A nanobody against a lipocalin-like protein

The target, a lipocalin-like domain-containing protein from the Bacteroidota/Chlorobiota group: MRYLISLVGLFILLSCSSSEKNNFSGDWELVNLFRDNEAIPSLEGPTIISSFRSENLVFYYNTLMYYKVQDDSLFFYDEQTNDLSRAFKYEFMEADILSLKFNRKMKLDSVKIINITYESIWSKVD

The starting nanobody: QVQLVETGGGLVQPGGSLRLSCTASGFTFGDYSMTWYRQAPGKQRELVAVILSSSGRRNYTDSVRGRFTISRDNTKNMVYLQMNSLKPEDTAVYYCNVANSGSWGQGTQVTVSS

In silico complex, binder last:
């Protein structure tokens, strides 16, 4: 029921938050990385920060990218080539907790394809 | 290897309080953010609270904000969840978790029932 409660609460968020309407802005610490709902370790160390610095720039895992938000999707483009690099479904579970999800299809054999869901949970630092 | 042991769950009436504890070992405790998650029967695990190693900031899901408090004691390698004003919808197994390590405790059952 998280999304429905958040949607019902949107009226309050709009009244409070011209700065919160720029929802991605700021520094976010990675809290968990999940593969099919199982927590997996990050190889990047104990503290991983991603930073949304403007309307279109993000440092994501220490890589500068352009970002674009479209509906419930978040797209990252390579800063130098402008190639699409990452695509996520995003959700602000709260103003200060962000979920980024993507799926991969993996072929197990000639006829069986499975869908693997990855999710990262980010918490606002400031 | 990382080990996490949750304690402090139990049966409590609505409006009551519990304090959960998590004892951590096998890693440099102060370097990692710590979280509490919960999982009710038939539901997916949900984040409850986080205490960040980078800033010490405490973030909560709205369903518990103002009622639950996460804290840590780096000298004892402990993380805590103080749960006040408990409601039946808080009934779940509560897990502590080390951020970015893929490590979970065994969980502790909290049951809020009149």
């Amino acid at each position: 029921m998280r999304y429905l409660i958040s949607l019902v609460g949107l009226f309050i968020l709009l009244s409070c938050s011209s700065s919160e309407k720029n929802n991605f802005s700021g520094d976010w610490e990675l809290v968990n990385l999940f593969r099919d709902n199982e927590a997996i370790p990050s190889l990047e160390g104990p503290t991983i920060i991603s930073s949304f610095r403007s309307e279109n720039l993000v440092f994501y895992y220490n890589t500068l990218m352009y970002y674009k938000v479209q509906d419930d999707s978040l797209f990252f483009y390579d800063e130098q080539t402008n190639d699409l690099s990452r695509a996520f479904k995003y959700e602000f579970m709260e103003a200060d907790i962000l979920s980024l999800k993507f799926n991969r299809k993996m072929k197990l054999d000639s006829v069986k394809i499975i869908n693997i869901t990855y999710e990262s949970i980010w918490s606002k630092v400031d | 290897q990382v080990q996490l042991v949750e304690t402090g769950g139990g049966l409590v009436q609505p409006g009551g309080s519990l304090r959960l504890s998590c004892t951590a070992s096998g890693f440099t405790f102060g370097d990692y953010s710590m979280t509490w998650y919960r999982q009710a029967p038939g539901k997916q695990r949900e984040l409850v609270a986080v205490i960040l190693s980078s800033s010490g900031r405490r973030n909560y899901t709205d369903s518990v904000r103002g009622r639950f408090t996460i804290s840590r004691d780096n000298t004892k390698n402990m993380v805590y969840l103080q749960m006040n004003s408990l409601k039946p919808e808080d009934t779940a197994v509560y897990y502590c978790n080390v951020a970015n390590s893929g490590s979970w405790g065994q969980g502790t059952q909290v049951t809020v029932s009149s």

The site combined target strands (Glu29 to Phe34, Ile97, Ser123) with loops around Ser42, Pro46, Asp96 and Asp126. The nanobody's CDR2 faced its acidic side, CDR1 rested on target Pro46, and CDR3 lay beside target Val31. All structures and outcomes were computed, with no experimental confirmation. Numbering is sequential along each chain, and every swap was made in the binder, on the best design so far (the template).

1. The first trial combined p.Leu52Ile, p.Ser54Leu and p.Arg57Ile, and predicted affinity was far lower. Binder Leu52 had packed against target Glu29 and Ser123, Ser54 had hydrogen-bonded to that glutamate, and Arg57 had formed a salt bridge with target Asp96. No reliable pose emerged, plausibly because hydrocarbon side chains left these carboxylates without partners.

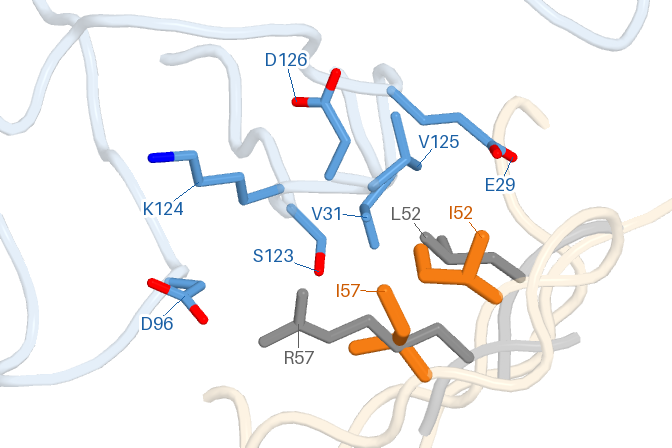
Swaps p.Leu52Ile and p.Arg57Ile near target Glu29, Asp96 and Asp126, with old side chains gray, new ones orange and target residues blue. Here and below, any dashes link polar atoms that lie close in one sampled model; only those that persist from model to model count as bonds in the text.

2. With p.Leu52Tyr and p.Gly102Val, the design scored far below the template and could not be placed with confidence. A ring may have crowded the leucine's space beside target Glu29 and Ser123. Binder Gly102 had only grazed target Ala39 to Pro41, but valine could have restricted its backbone.

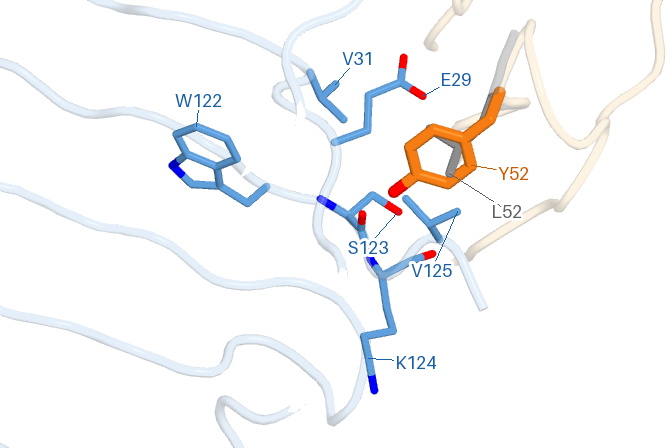
Swap p.Leu52Tyr, overlaid on the earlier pose, near target Glu29, Val31 and Ser123.

3. The pair p.Val50Glu and p.Asn97Tyr was predicted to be strongly deleterious. Binder Val50 had packed on target Val31, and binder Asn97 had hydrogen-bonded to target Asn32. The new pose was uncertain, but a charge against valine and a bulky ring replacing a small amide were both plausible costs.

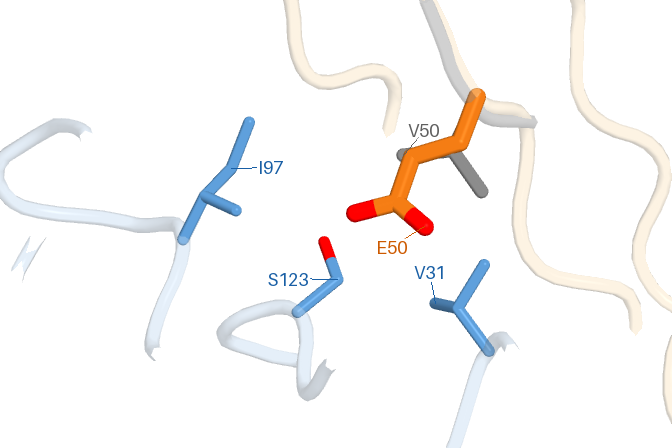
Swap p.Val50Glu, overlaid on the earlier pose, near target Val31, Ile97 and Ser123.

4. Swaps p.Ser33Asn and p.Arg57Tyr made binding much less likely, by the model. They replaced a hydroxyl bonded to target Glu29 and the arginine that reached target Asp96 and Asp126. Both newcomers can hydrogen-bond, so geometry may have been the problem, though no dependable structure showed it.

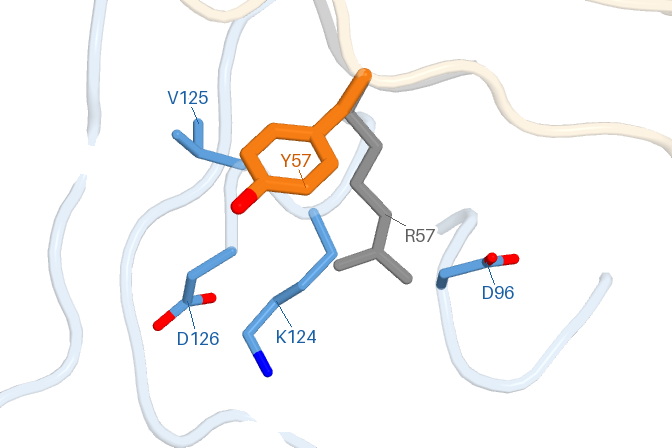
Swap p.Arg57Tyr, overlaid on the earlier pose, near target Asp96 and Asp126.

5. Together, p.Val98His, p.Ala99Val and p.Asn100Tyr were predicted to be neutral, so the template stayed. Binder Val99 extended alanine's packing on target Val31 to Leu30 and Asn32, while binder His98 remained marginal. Binder Tyr100 packed on target Ser42 and Gly45 but lacked asparagine's bonds to the target backbone at Leu30, Val31 and Ser42. Binder Asn97 also lost its hydrogen bond. Gains and losses apparently cancelled.

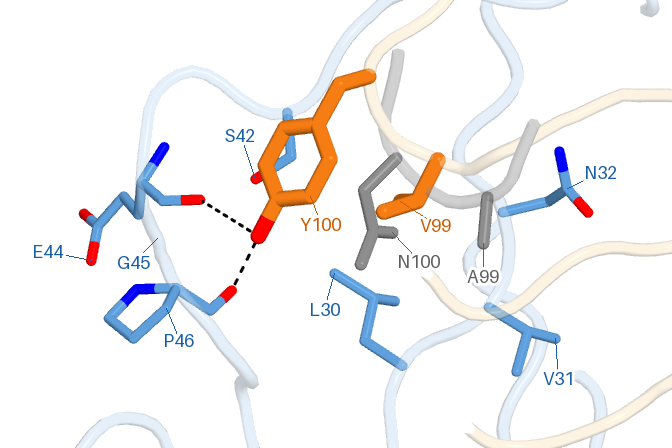
Swaps p.Asn100Tyr and p.Ala99Val near target Leu30, Val31, Ser42 and Pro46.

6. With p.Asp31Tyr and p.Arg57Ser, the modelled interface improved, and this became the template. Binder Tyr31 kept the packing on target Pro46, a good partner for aromatic rings, and added a backbone hydrogen bond to target Thr47. Binder Ser57 gave up the salt bridge but bonded to target Asp126 and the Val125 backbone. Binder Ser53 and Ser54 gained bonds to target Glu29, while Ala99 and Asn100 lost contacts. Neither swap could be credited alone, but the salt bridge was evidently dispensable.

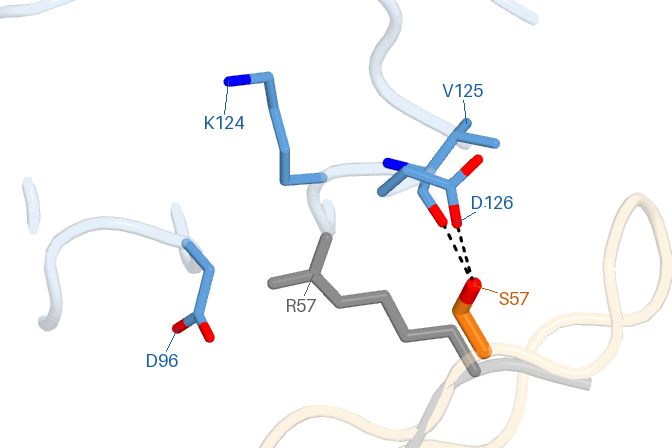
Swap p.Arg57Ser near target Asp96, Val125 and Asp126.

7. Next came p.Leu52Asp, p.Asn100Asp and p.Gly102Ser, which scored far below the new template. Binder Leu52 had been packing on target Glu29, Ser123 and Val125, whereas the other two positions were peripheral. The pose was unresolved, but aspartate would probably have sacrificed that packing and repelled the glutamate.

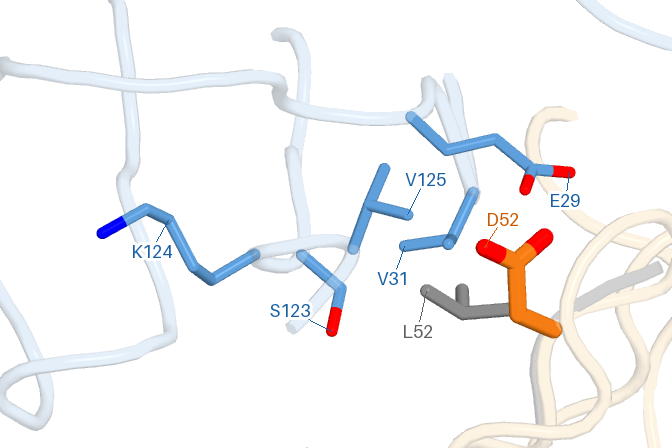
Swap p.Leu52Asp, overlaid on the earlier pose, near target Glu29, Ser123 and Val125.

8. Predicted affinity was much lower with p.Val50Asn and p.Leu52Lys, and no convincing complex formed. Lysine might have complemented target Glu29, but both swaps put polar groups where hydrophobic side chains had met target Val31 and Val125. Burying such groups is usually costly.

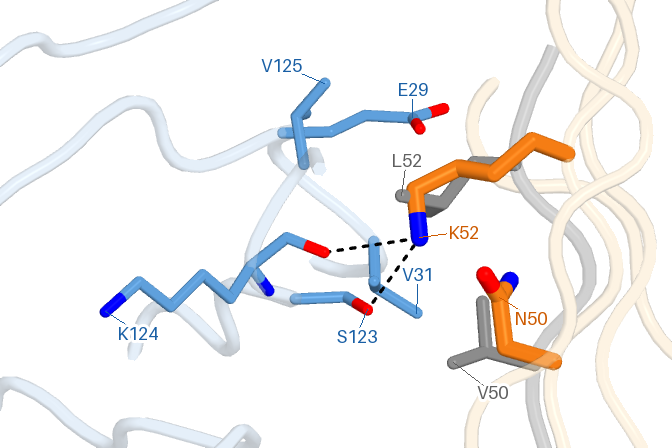
Swaps p.Leu52Lys and p.Val50Asn near target Glu29, Val31 and Val125.

9. On introducing p.Leu52Phe and p.Ser101His, the modelled interface deteriorated sharply, leaving the pose in doubt. Binder Ser101 had only skimmed target Ala39 to Pro41, which made position 52 the likelier cause. Phenylalanine is hydrophobic too, so leucine's shape may have mattered as well.

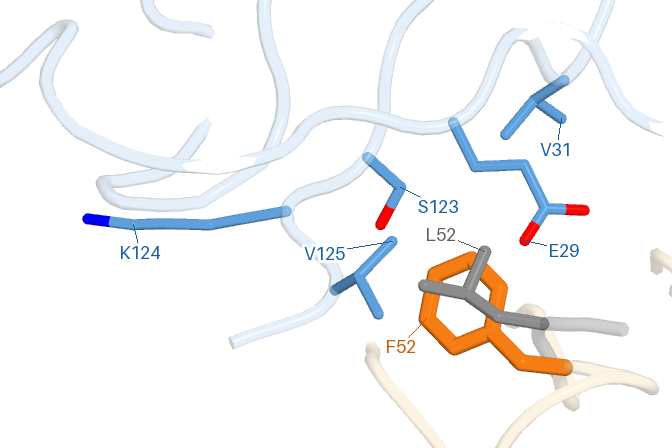
Swap p.Leu52Phe near target Glu29, Ser123 and Val125.

10. The set p.Leu52Asn, p.Ser53Tyr and p.Gly102Ser was predicted to be highly deleterious. Besides the leucine and glycine, it replaced a serine that bonded to target Glu29 and Thr47. Lost packing or crowding could have been responsible, but there was no trustworthy pose to inspect.

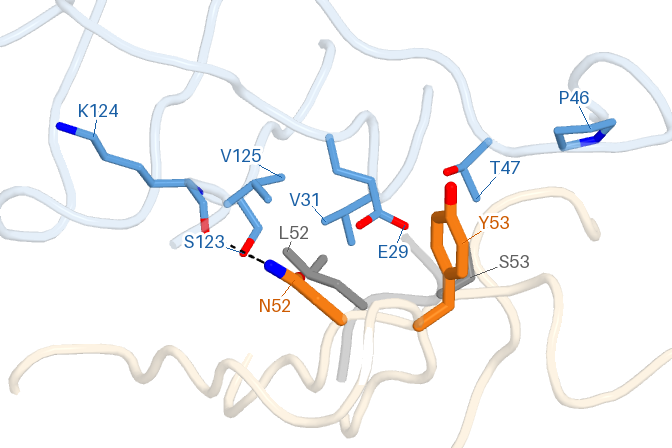
Swaps p.Leu52Asn and p.Ser53Tyr near target Glu29, Thr47 and Val125.

11. A design carrying p.Tyr31Trp and p.Gly102Phe was far less likely to bind, by the model, which found no clear placement. Binder Tyr31 had rested on target Pro46, as tryptophan might also do. Replacing glycine with a large ring beside target Ala39 to Pro41 was the more drastic change, though the two were not separated.

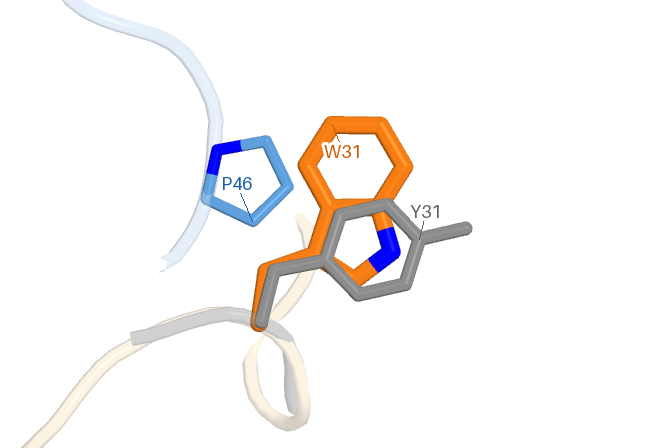
Swap p.Tyr31Trp beside target Pro46.

12. Swaps p.Tyr32Arg and p.Ala99Glu scored far below the template. Binder Tyr32 had packed on target Pro46, and binder Ala99 had shared a backbone hydrogen bond with target Ser42. The complex was poorly defined, perhaps because charges suited neither the proline nor the nearby target Leu30 and Val31.

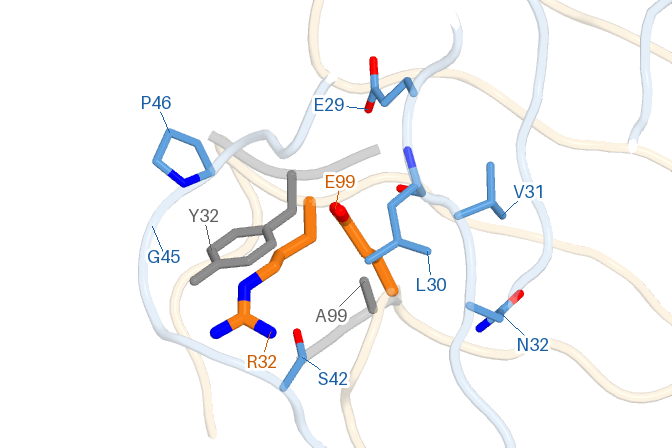
Swaps p.Ala99Glu and p.Tyr32Arg near target Leu30, Val31, Ser42 and Pro46.

13. The combination of p.Ala99Ile and p.Asn100Ala was predicted to be beneficial and was carried forward. Binder Ile99 kept the backbone bond to target Ser42 and packed against that residue and target Leu30 through Leu33. Position 100 was peripheral before and after. Fuller hydrophobic packing was the likely explanation, consistent with valine's added contacts in trial 5, although neither swap was tested alone.

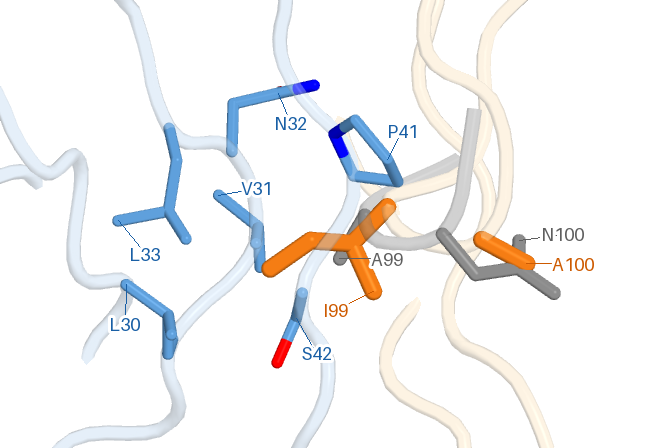
Swaps p.Ala99Ile and p.Asn100Ala near target Leu30 to Leu33, Pro41 and Ser42.

14. With p.Ser53Glu and p.Ser57Asp, predicted affinity was far lower. Binder Ser53 had bonded to target Glu29, and binder Ser57 had lain in slight contact with target Asp126. Each swap brought a carboxylate toward another, so repulsion was a reasonable inference, even without a credible pose.

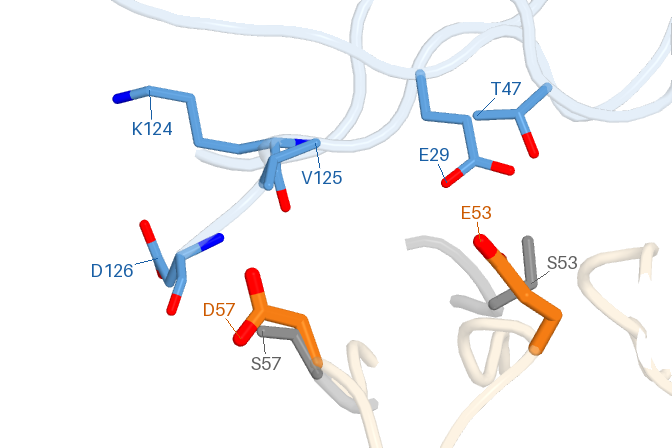
Swaps p.Ser53Glu and p.Ser57Asp, overlaid on the earlier pose, near target Glu29 and Asp126.

15. The trio p.Tyr31Trp, p.Ser55Arg and p.Ser101Thr scored above the template and replaced it. Binder Trp31 packed on target Pro46 and restored the backbone bond to target Thr47, absent from the preceding template. Binder Arg55 bonded to the backbone of target Asp126, which serine had hardly reached, and brought positive charge to an acidic area. Binder Thr101 stayed marginal, while Ser57 gained packing on target Asp126 and Asn97 bonded to target Asn32. Credit could not be divided, but tryptophan was tolerated here, pointing toward p.Gly102Phe as the problem in trial 11.

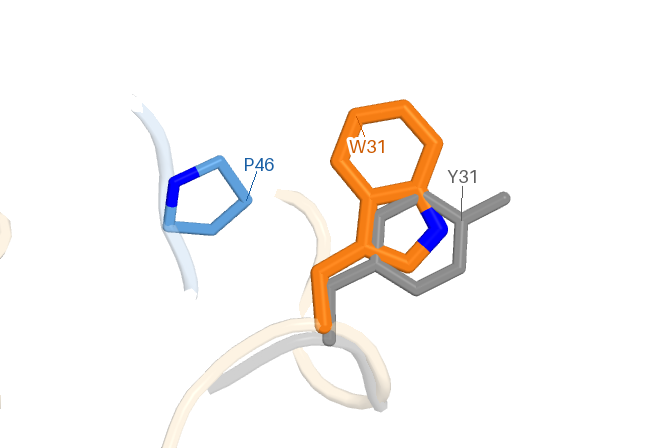
Swap p.Tyr31Trp beside target Pro46.

16. With p.Ser54Thr, p.Ser57Thr and p.Asn59Leu, the modelled interface deteriorated greatly. The threonines kept hydrogen bonds to target Glu29 and Asp126, but each lost a bond involving backbone. Binder Leu59 packed on target Asp96 and Ser123 yet could not reproduce asparagine's bonds to target Ser123 and the Lys124 backbone. The added packing apparently did not compensate for the thinner polar network.

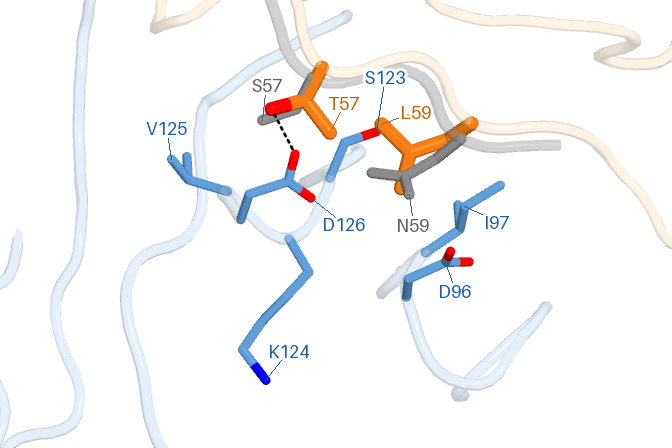
Swaps p.Asn59Leu and p.Ser57Thr near target Asp96, Ser123, Lys124 and Asp126.

The best design came from trial 15 and scored far above the start, with a confidently predicted interface. It carried p.Asp31Trp, p.Ser55Arg, p.Arg57Ser, p.Ala99Ile, p.Asn100Ala and p.Ser101Thr.

Its sequence: QVQLVETGGGLVQPGGSLRLSCTASGFTFGWYSMTWYRQAPGKQRELVAVILSSRGSRNYTDSVRGRFTISRDNTKNMVYLQMNSLKPEDTAVYYCNVIATGSWGQGTQVTVSS

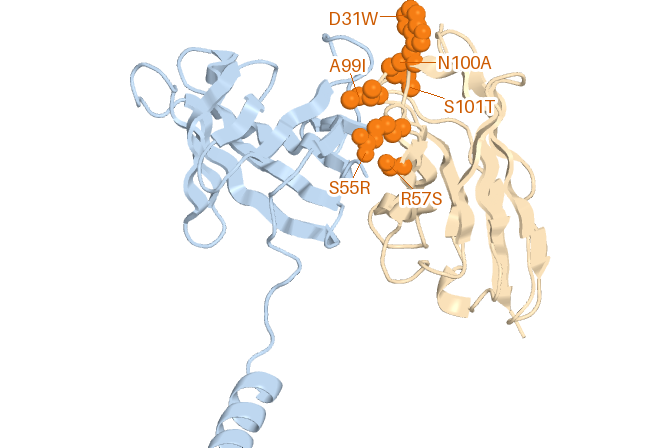
The final complex, with the target pale blue, the binder pale orange and side chains differing from the start as orange spheres.

For this target, the predictions favored aromatic binder residues at 31 and 32 against target Pro46, and isoleucine at 99 along target Leu30 to Leu33. They favored keeping binder Val50 and Leu52 against target Val31 and Val125. Target Glu29 and Ser123 to Asp126 were best met by small hydrogen-bonding residues (binder Ser33, Ser53, Ser54, Ser57 and Asn59), with Arg55 alongside. Binder Tyr37 and Asn97 bonded to target Asn32, and the untested framework residues Leu47 and Arg65 engaged target Ile97 and Asp96.

The predictions argued against acidic or hydrophobic replacements in that polar network, and against charges at binder positions 32, 50 and 99. Every design that altered binder Leu52 or Gly102 scored far lower. Since swaps always came in groups, these preferences remained inferences about individual positions.